Nanobody substitutions against an Aeromonas chemotaxis protein

The starting design is a nanobody (VHH) that rests its three CDR loops against a largely helical patch of a chemotaxis protein from Aeromonas. The structures and binding changes described here come from computer prediction, not laboratory measurement.

Target sequence: MKIIAQILSGTDITTATKDRDGRKVTTGQVKLLTTDPSQIIDVAITEEQVTAGYHGMLKTIAGKGPTEFMVEYRNGSFGDDNGRHRQFNGFRLVDLPASVQNAKA

Starting design: ELQLVESGGGLVQAGGSLTVSCAASGDVFSILSMGWSRQAPGKERELVAEIFVNGLPDYADTVKGRFTISRDNAKNTLYLQMNSLKPEDTAMYYCAAGSRRYGKPSRHWGQGTQVTVSG

Folding the sequences together gives this model.
Amino acid sequence: MKIIAQILSGTDITTATKDRDGRKVTTGQVKLLTTDPSQIIDVAITEEQVTAGYHGMLKTIAGKGPTEFMVEYRNGSFGDDNGRHRQFNGFRLVDLPASVQNAKA
Amino acid sequence: ELQLVESGGGLVQAGGSLTVSCAASGDVFSILSMGWSRQAPGKERELVAEIFVNGLPDYADTVKGRFTISRDNAKNTLYLQMNSLKPEDTAMYYCAAGSRRYGKPSRHWGQGTQVTVSG
């Protein structure tokens, strides 16, 4: 879904590395300030998005005011490459905002 | 088809300097970030330094003040200048690029270049 929100500061984008059965996995999170109502939501940045550099690109719009974000709420589990079930419960980033894509120019 | 080719590795004495390079070709406009990781025998691969297309670098604490990452956008070439080298810097150094195309994230690796610090 599309929401209007902003990243207040670069420190609202964080990453964490965890050991998952002998493999290191780095994922991220971004805090978004929404409007109407005004609230903070936590949006997950997946391992694939972190390894592509999405977290660093989001920093370019920190403090730049509201923009449109594409997020998805997920609640459930899925299998990974090893047949293991992974659980995801909360918002995740679908893609980089268009404002970040234009900032690359 | 993004391709990454490292060069510049070799043998250097402790306290010495070395620059490694990574040339990117193919789908270079999709790149969001480039960086260097290293892997010593029997150890896990670790991030050394990265630089985003917005130009700001970030470094592992173990190399801050000694290593400098830079990118020549005209040549699509990434550099790592390594100064004050120590025996513990000995590793295979891998170039990596993070990219996004049609909303899909991906990561690309080079084959690596060996850096050996004697002393």

Residues are numbered sequentially along each chain, not by an antibody scheme. In CDR1, L32 lies against target Y54, M57 and K104. In CDR2, F52 covers target G53 and G56, V53 meets target M57 and K104, and N54 touches target T60. In CDR3, R100 lies along target Y54 and Q101 and forms a salt bridge with target D95, P105 sits against target E48, Q49 and Y54, and R107 hydrogen-bonds to the backbone of target T51. Framework residue E44 adds a salt bridge to target K24.

Each design makes one substitution in the baseline, the best design so far, and is compared with it. The starting design is the first baseline.

What happens with P105→Y in CDR3?

Prediction: This design is expected to be a much weaker binder. Proline fits against target E48, Q49 and Y54, whereas with tyrosine the nanobody cannot be placed reliably. The larger ring may not fit, or the loop may depend on proline's rigidity.

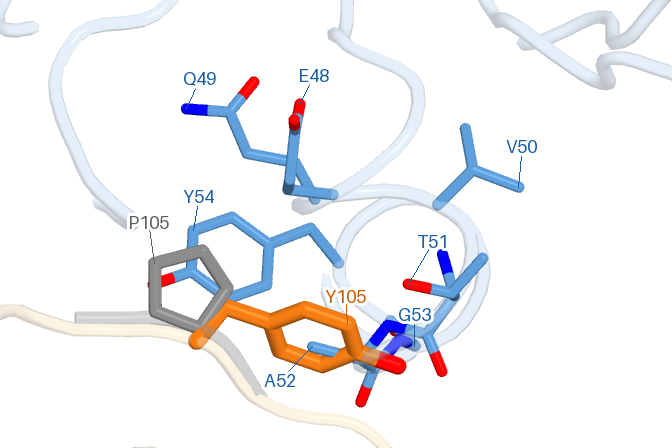
P105→Y is overlaid on the baseline pose near target E48, Q49 and Y54, with the old side chain gray, the new one orange and target residues blue. Throughout, dashed lines are the polar contacts of just the one model drawn; the text follows the consensus of the predictions, so the two can differ.

How does G98→V in CDR3 affect binding?

Prediction: The nanobody is predicted to bind far worse. Glycine only grazes target T51 and A52, and the valine design has no dependable binding position. A branched side chain probably needs more room, or allows less backbone freedom, than this spot permits.

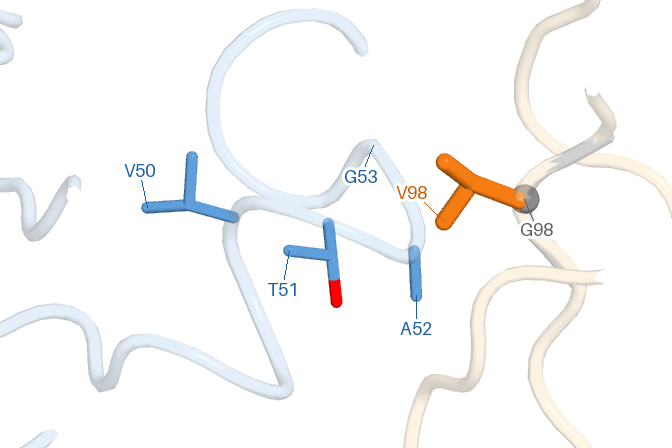
G98→V is overlaid on the baseline pose beside target V50, T51, A52 and G53.

What does K104→I in the binder's CDR3 do?

Prediction: Expected binding is about the same, so the baseline keeps lysine. Both side chains make only glancing contact with target Y54, which suggests that the positive charge contributes little here.

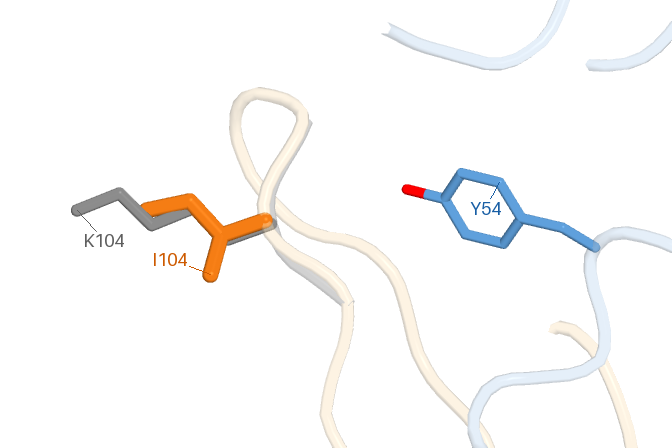
Binder K104→I is shown beside target Y54.

What follows from G103→R in CDR3?

Prediction: This design is predicted to bind about as well as the baseline and is not kept. Glycine lightly touches target Y54 and D95, while arginine lies against target M70 and forms a salt bridge with D95. The cost of ordering and desolvating a long, charged side chain may offset these contacts.

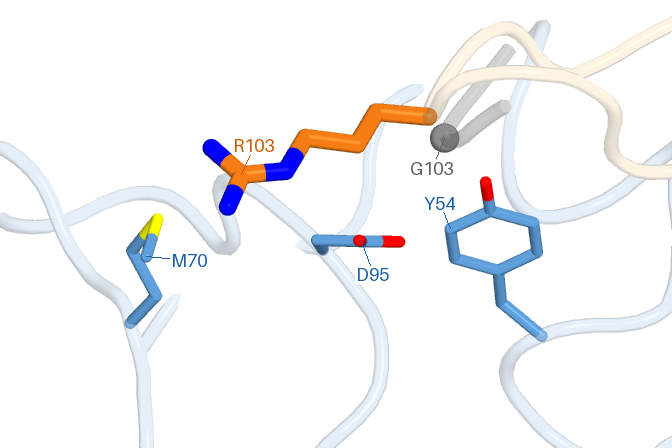
G103→R is shown with target Y54, M70 and D95.

How does the design with I31→E in CDR1 fare?

Prediction: It is expected to be a far weaker binder. Isoleucine just brushes target K104, and although glutamate could in principle pair with that lysine, no reliable complex emerges. So slight a contact does not explain the loss, though isoleucine may help to shape CDR1.

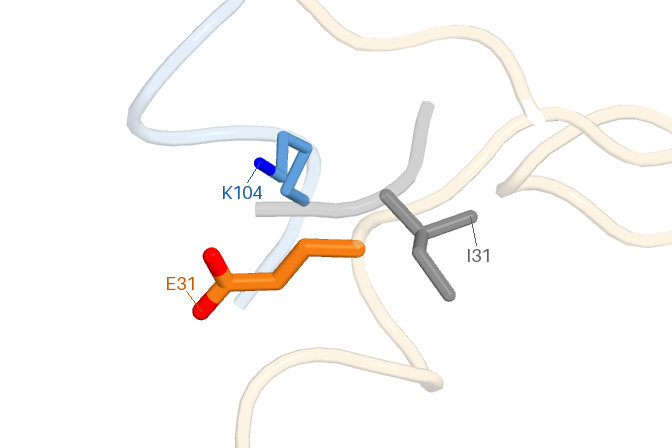
I31→E is overlaid on the baseline pose near target K104.

What is the effect of S33→A in CDR1?

Prediction: Predicted binding is essentially unchanged, and serine stays. Either residue sits at the edge of contact with target A52 and G53, so the hydroxyl appears to add little.

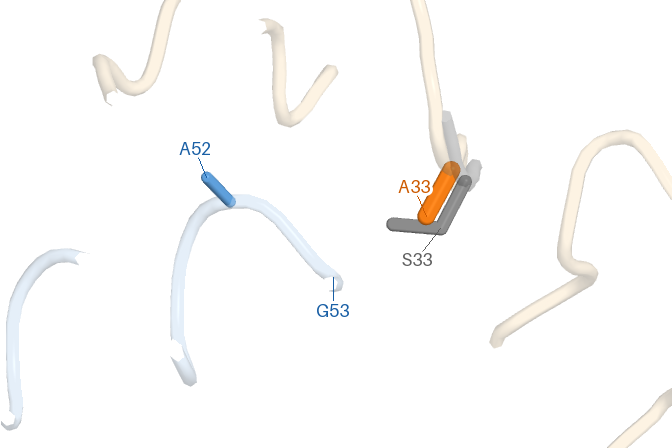
S33→A is shown next to target A52 and G53.

What happens with R100→H in CDR3?

Prediction: The design is predicted to bind much worse. Arginine runs along target Y54 and Q101 and pairs with target D95, but with histidine the binding position becomes uncertain. Being shorter and mostly uncharged, histidine probably cannot replace that salt bridge.

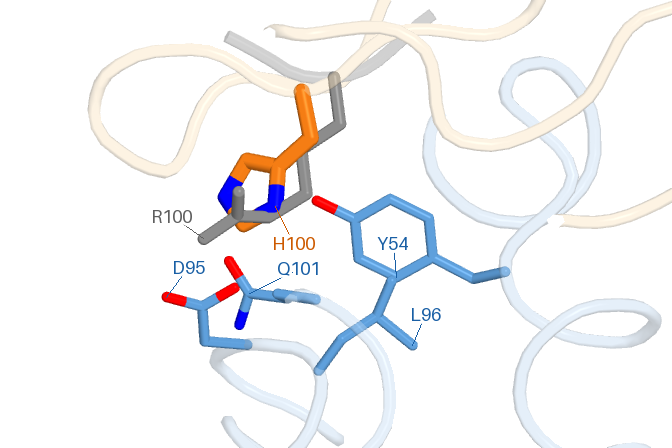
R100→H is shown among target Y54, D95, L96 and Q101.

How does V53→A in CDR2 affect binding?

Prediction: This design is expected to be a much stronger binder, and it becomes the baseline. Alanine keeps valine's contact with target M57 and gives up the one with target K104. Nearby, binder L32 gains contact with target A52, while binder N54 trades its packing against target T60 for contact with M57 and a hydrogen bond to the backbone of target G56. The smaller side chain seems to let the loops settle more closely against the helix.

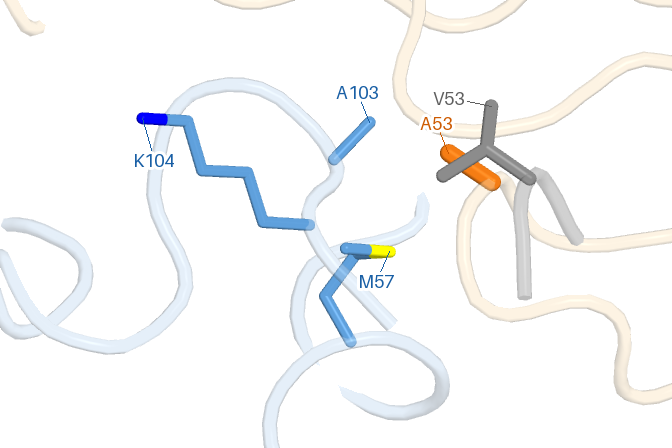
V53→A is shown with target M57, A103 and K104.

What does D58→E in CDR2 do?

Prediction: The nanobody is predicted to bind worse. Aspartate has no lasting contact with the target, and the longer glutamate only just reaches target K59. Binder N54 loses its contact with target M57 and its hydrogen bond to target T60, resting against T60 instead. A marginal approach to an opposite charge apparently does not make up for disturbing the loop.

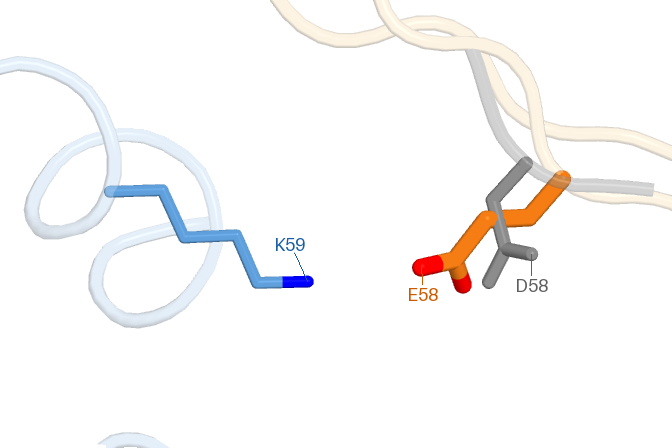
D58→E is shown near target K59.

What is the effect of S33→A now that the baseline carries A53?

Prediction: Expected binding again stays about level, and the substitution is not kept. Serine skims target T51, A52 and G53, and alanine skims the latter two. The hydroxyl looks dispensable in both backgrounds.

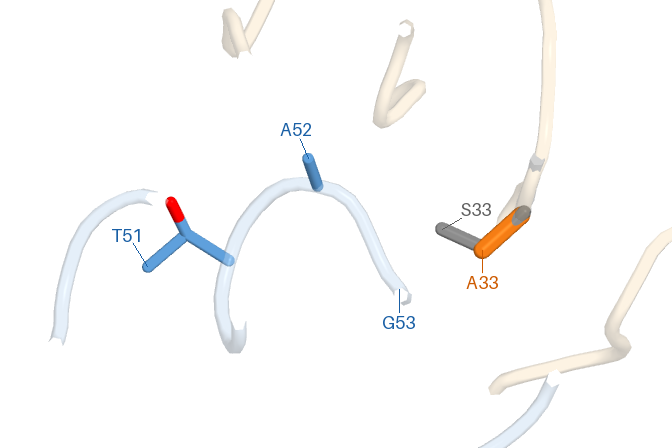
S33→A is shown beside target T51, A52 and G53.

How does the design with L56→E in CDR2 fare?

Prediction: It is expected to be a much weaker binder. Leucine rests against target K59, whereas glutamate hardly meets it despite the complementary charge. Binder N54 also loses its hydrogen bonds to target G56 and T60 and its contact with target M57. Much of a lysine side chain is hydrocarbon, and leucine lying against it may hold CDR2 in place.

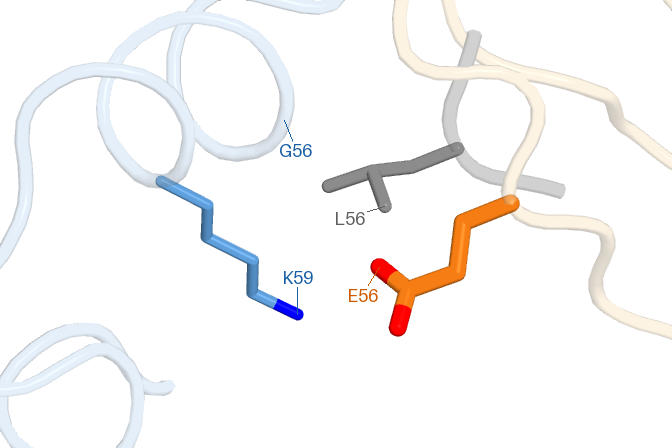
L56→E is shown with target G56 and K59.

What follows from G103→R on the baseline carrying A53?

Prediction: Here the design is predicted to bind worse. Glycine makes faint contact with target Y54, V94 and D95, and arginine again reaches target M70 and forms a salt bridge with D95. This time binder R100 loses contact with target Q101. The two arginines may compete for room around D95, at a cost that shows only in this background.

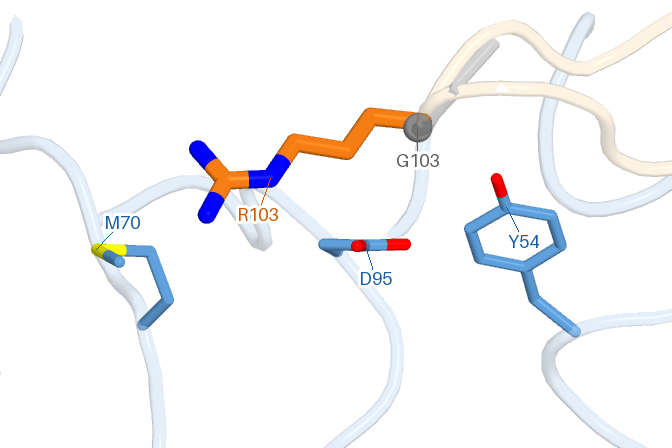
G103→R is shown near target Y54, M70 and D95.

What happens with A53→S in CDR2?

Prediction: A far weaker binder is expected. Alanine sits against target M57, while serine only grazes target M57, N102 and A103. Binder N54 loses both hydrogen bonds and its M57 contact, and returns to leaning on target T60. Taken with the valine result, this suggests that position 53 needs a side chain that is both small and nonpolar.

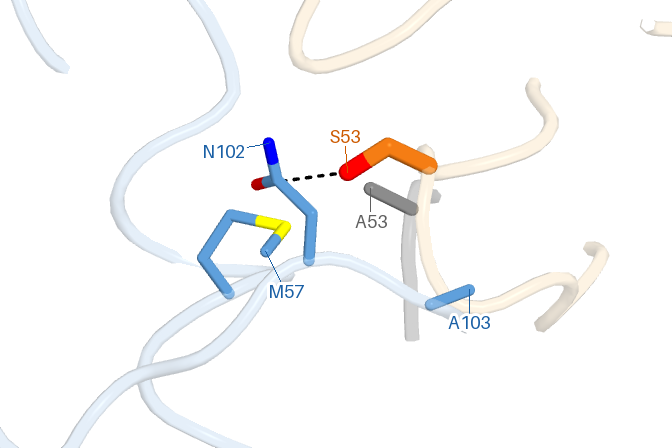
A53→S is shown with target M57, N102 and A103.

What does P57→I in CDR2 do?

Prediction: This design is predicted to bind better and becomes the baseline, now carrying A53 and I57. Neither proline nor isoleucine touches the target consistently, so the contacts do not explain the gain. Replacing proline may let the CDR2 backbone take a more suitable shape.

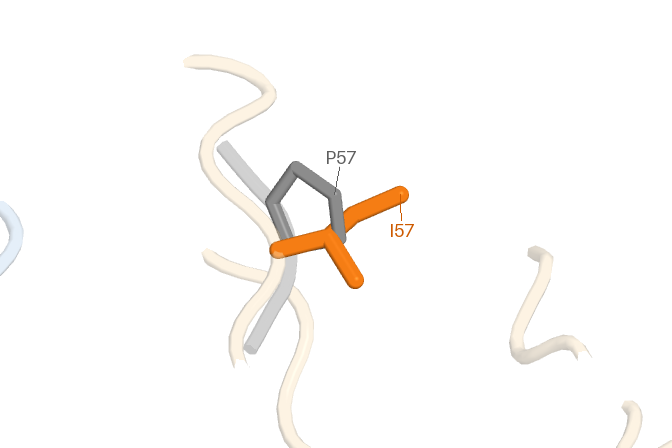
P57→I is shown with no target residue close enough to be drawn.

How does L32→K in CDR1 affect binding?

Prediction: The nanobody is predicted to bind far worse. Leucine nestles among target A52, Y54, M57 and L96. Lysine keeps only M57 from that group and adds a hydrogen bond to the backbone of target Q101. A charged tip probably suits this hydrophobic patch poorly, and the new bond does not seem to compensate.

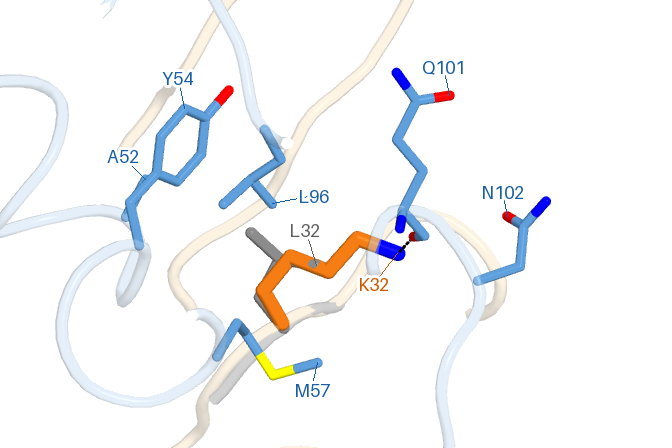
L32→K is shown among target A52, Y54, M57, L96 and Q101.

What is the effect of F52→S in CDR2?

Prediction: The design is expected to be a much weaker binder. Phenylalanine spreads over target G53, H55 and G56, and with serine no trustworthy arrangement of the complex is found. Glycines leave the helix backbone exposed, likely offering a surface that a flat ring can cover and a small polar group cannot.

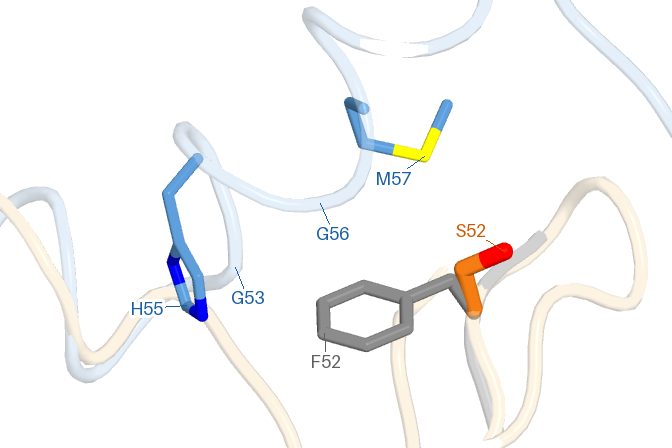
F52→S is overlaid on the baseline pose by target G53, H55, G56 and M57.

How does the design with S30→T in CDR1 fare?

Prediction: It is predicted to bind about equally well, so the baseline keeps serine. Neither residue stays in contact with the target, which is consistent with an extra methyl group making little difference.

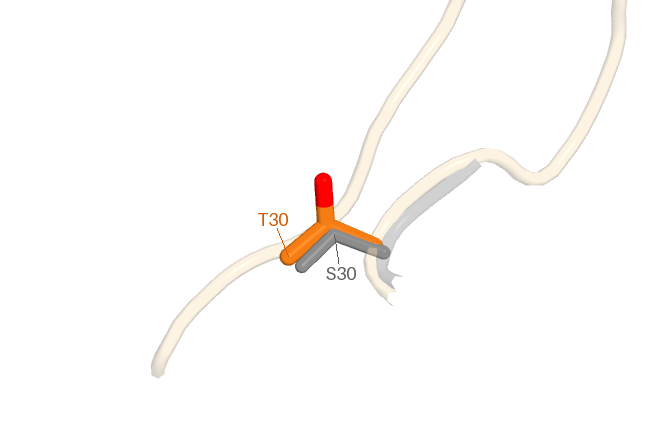
S30→T is shown without target residues, as none lies near enough to draw.

What happens with N54→W in CDR2?

Prediction: This design is predicted to bind much worse. Tryptophan keeps asparagine's hydrogen bond to the backbone of target G56 and its contact with target M57, and it also presses against target K59 and T60. However, the hydrogen bond to T60 disappears, and binder L56 loses its contact with K59. The bulky ring appears to displace interactions worth more than those it adds.

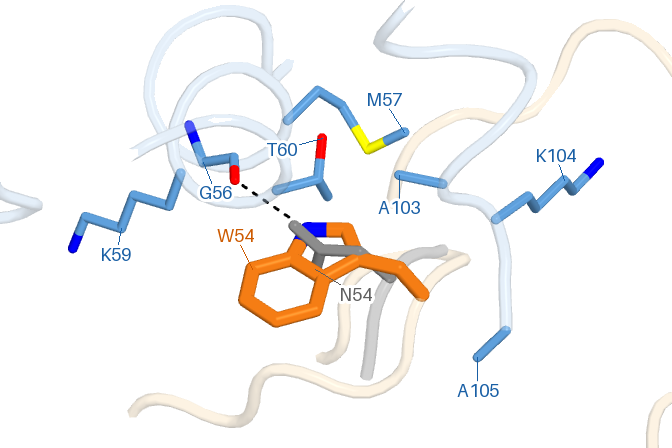
N54→W is shown with target residues including G56, M57, K59 and T60.

The best design overall carries V53→A and P57→I. It is expected to be a much stronger binder than the starting design, and its interface is predicted with confidence.

Final design: ELQLVESGGGLVQAGGSLTVSCAASGDVFSILSMGWSRQAPGKERELVAEIFANGLIDYADTVKGRFTISRDNAKNTLYLQMNSLKPEDTAMYYCAAGSRRYGKPSRHWGQGTQVTVSG

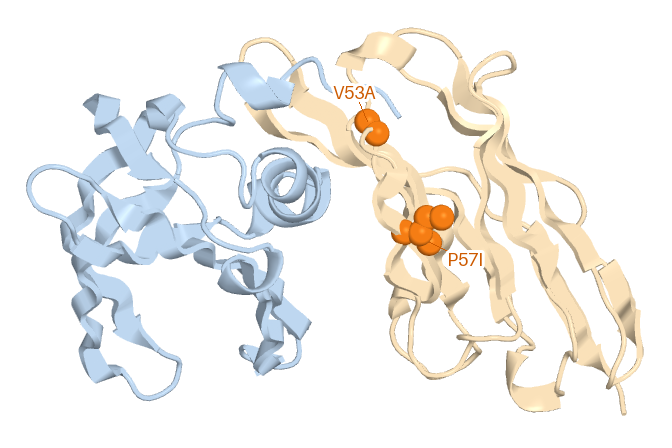
The whole final complex is shown with the target pale blue, the binder pale orange and the side chains from V53→A and P57→I as orange spheres.

Against this target, the predictions favor a close fit along the helical stretch from E48 to T60. On the binder, that means hydrophobic L32 in the patch around target Y54 and M57, aromatic F52 over target G53 and G56, and small, nonpolar A53 against target M57. Compact, polar N54 supplies hydrogen bonds to target G56 and T60, and nonpolar L56 lies against target K59. Isoleucine is preferred to proline at binder position 57, perhaps for loop shape. In CDR3, the predictions favor glycine at 98, long and positive R100 paired with target D95, and proline at 105. Binder E44 and R107 also contact the target, but their importance is untested.

The predictions argue against added bulk at binder positions 53, 54, 98 and 105, against replacing the hydrophobic residues at 31, 32, 52, 53 and 56 with polar or charged ones, and against lengthening D58. The substitutions at 30, 33 and 104 make little difference. Bringing a new charge toward an opposite one on the target gives no predicted gain in these designs, so preserving the snug nonpolar fit and the hydrogen bonds of CDR2 appears to matter more than adding salt bridges.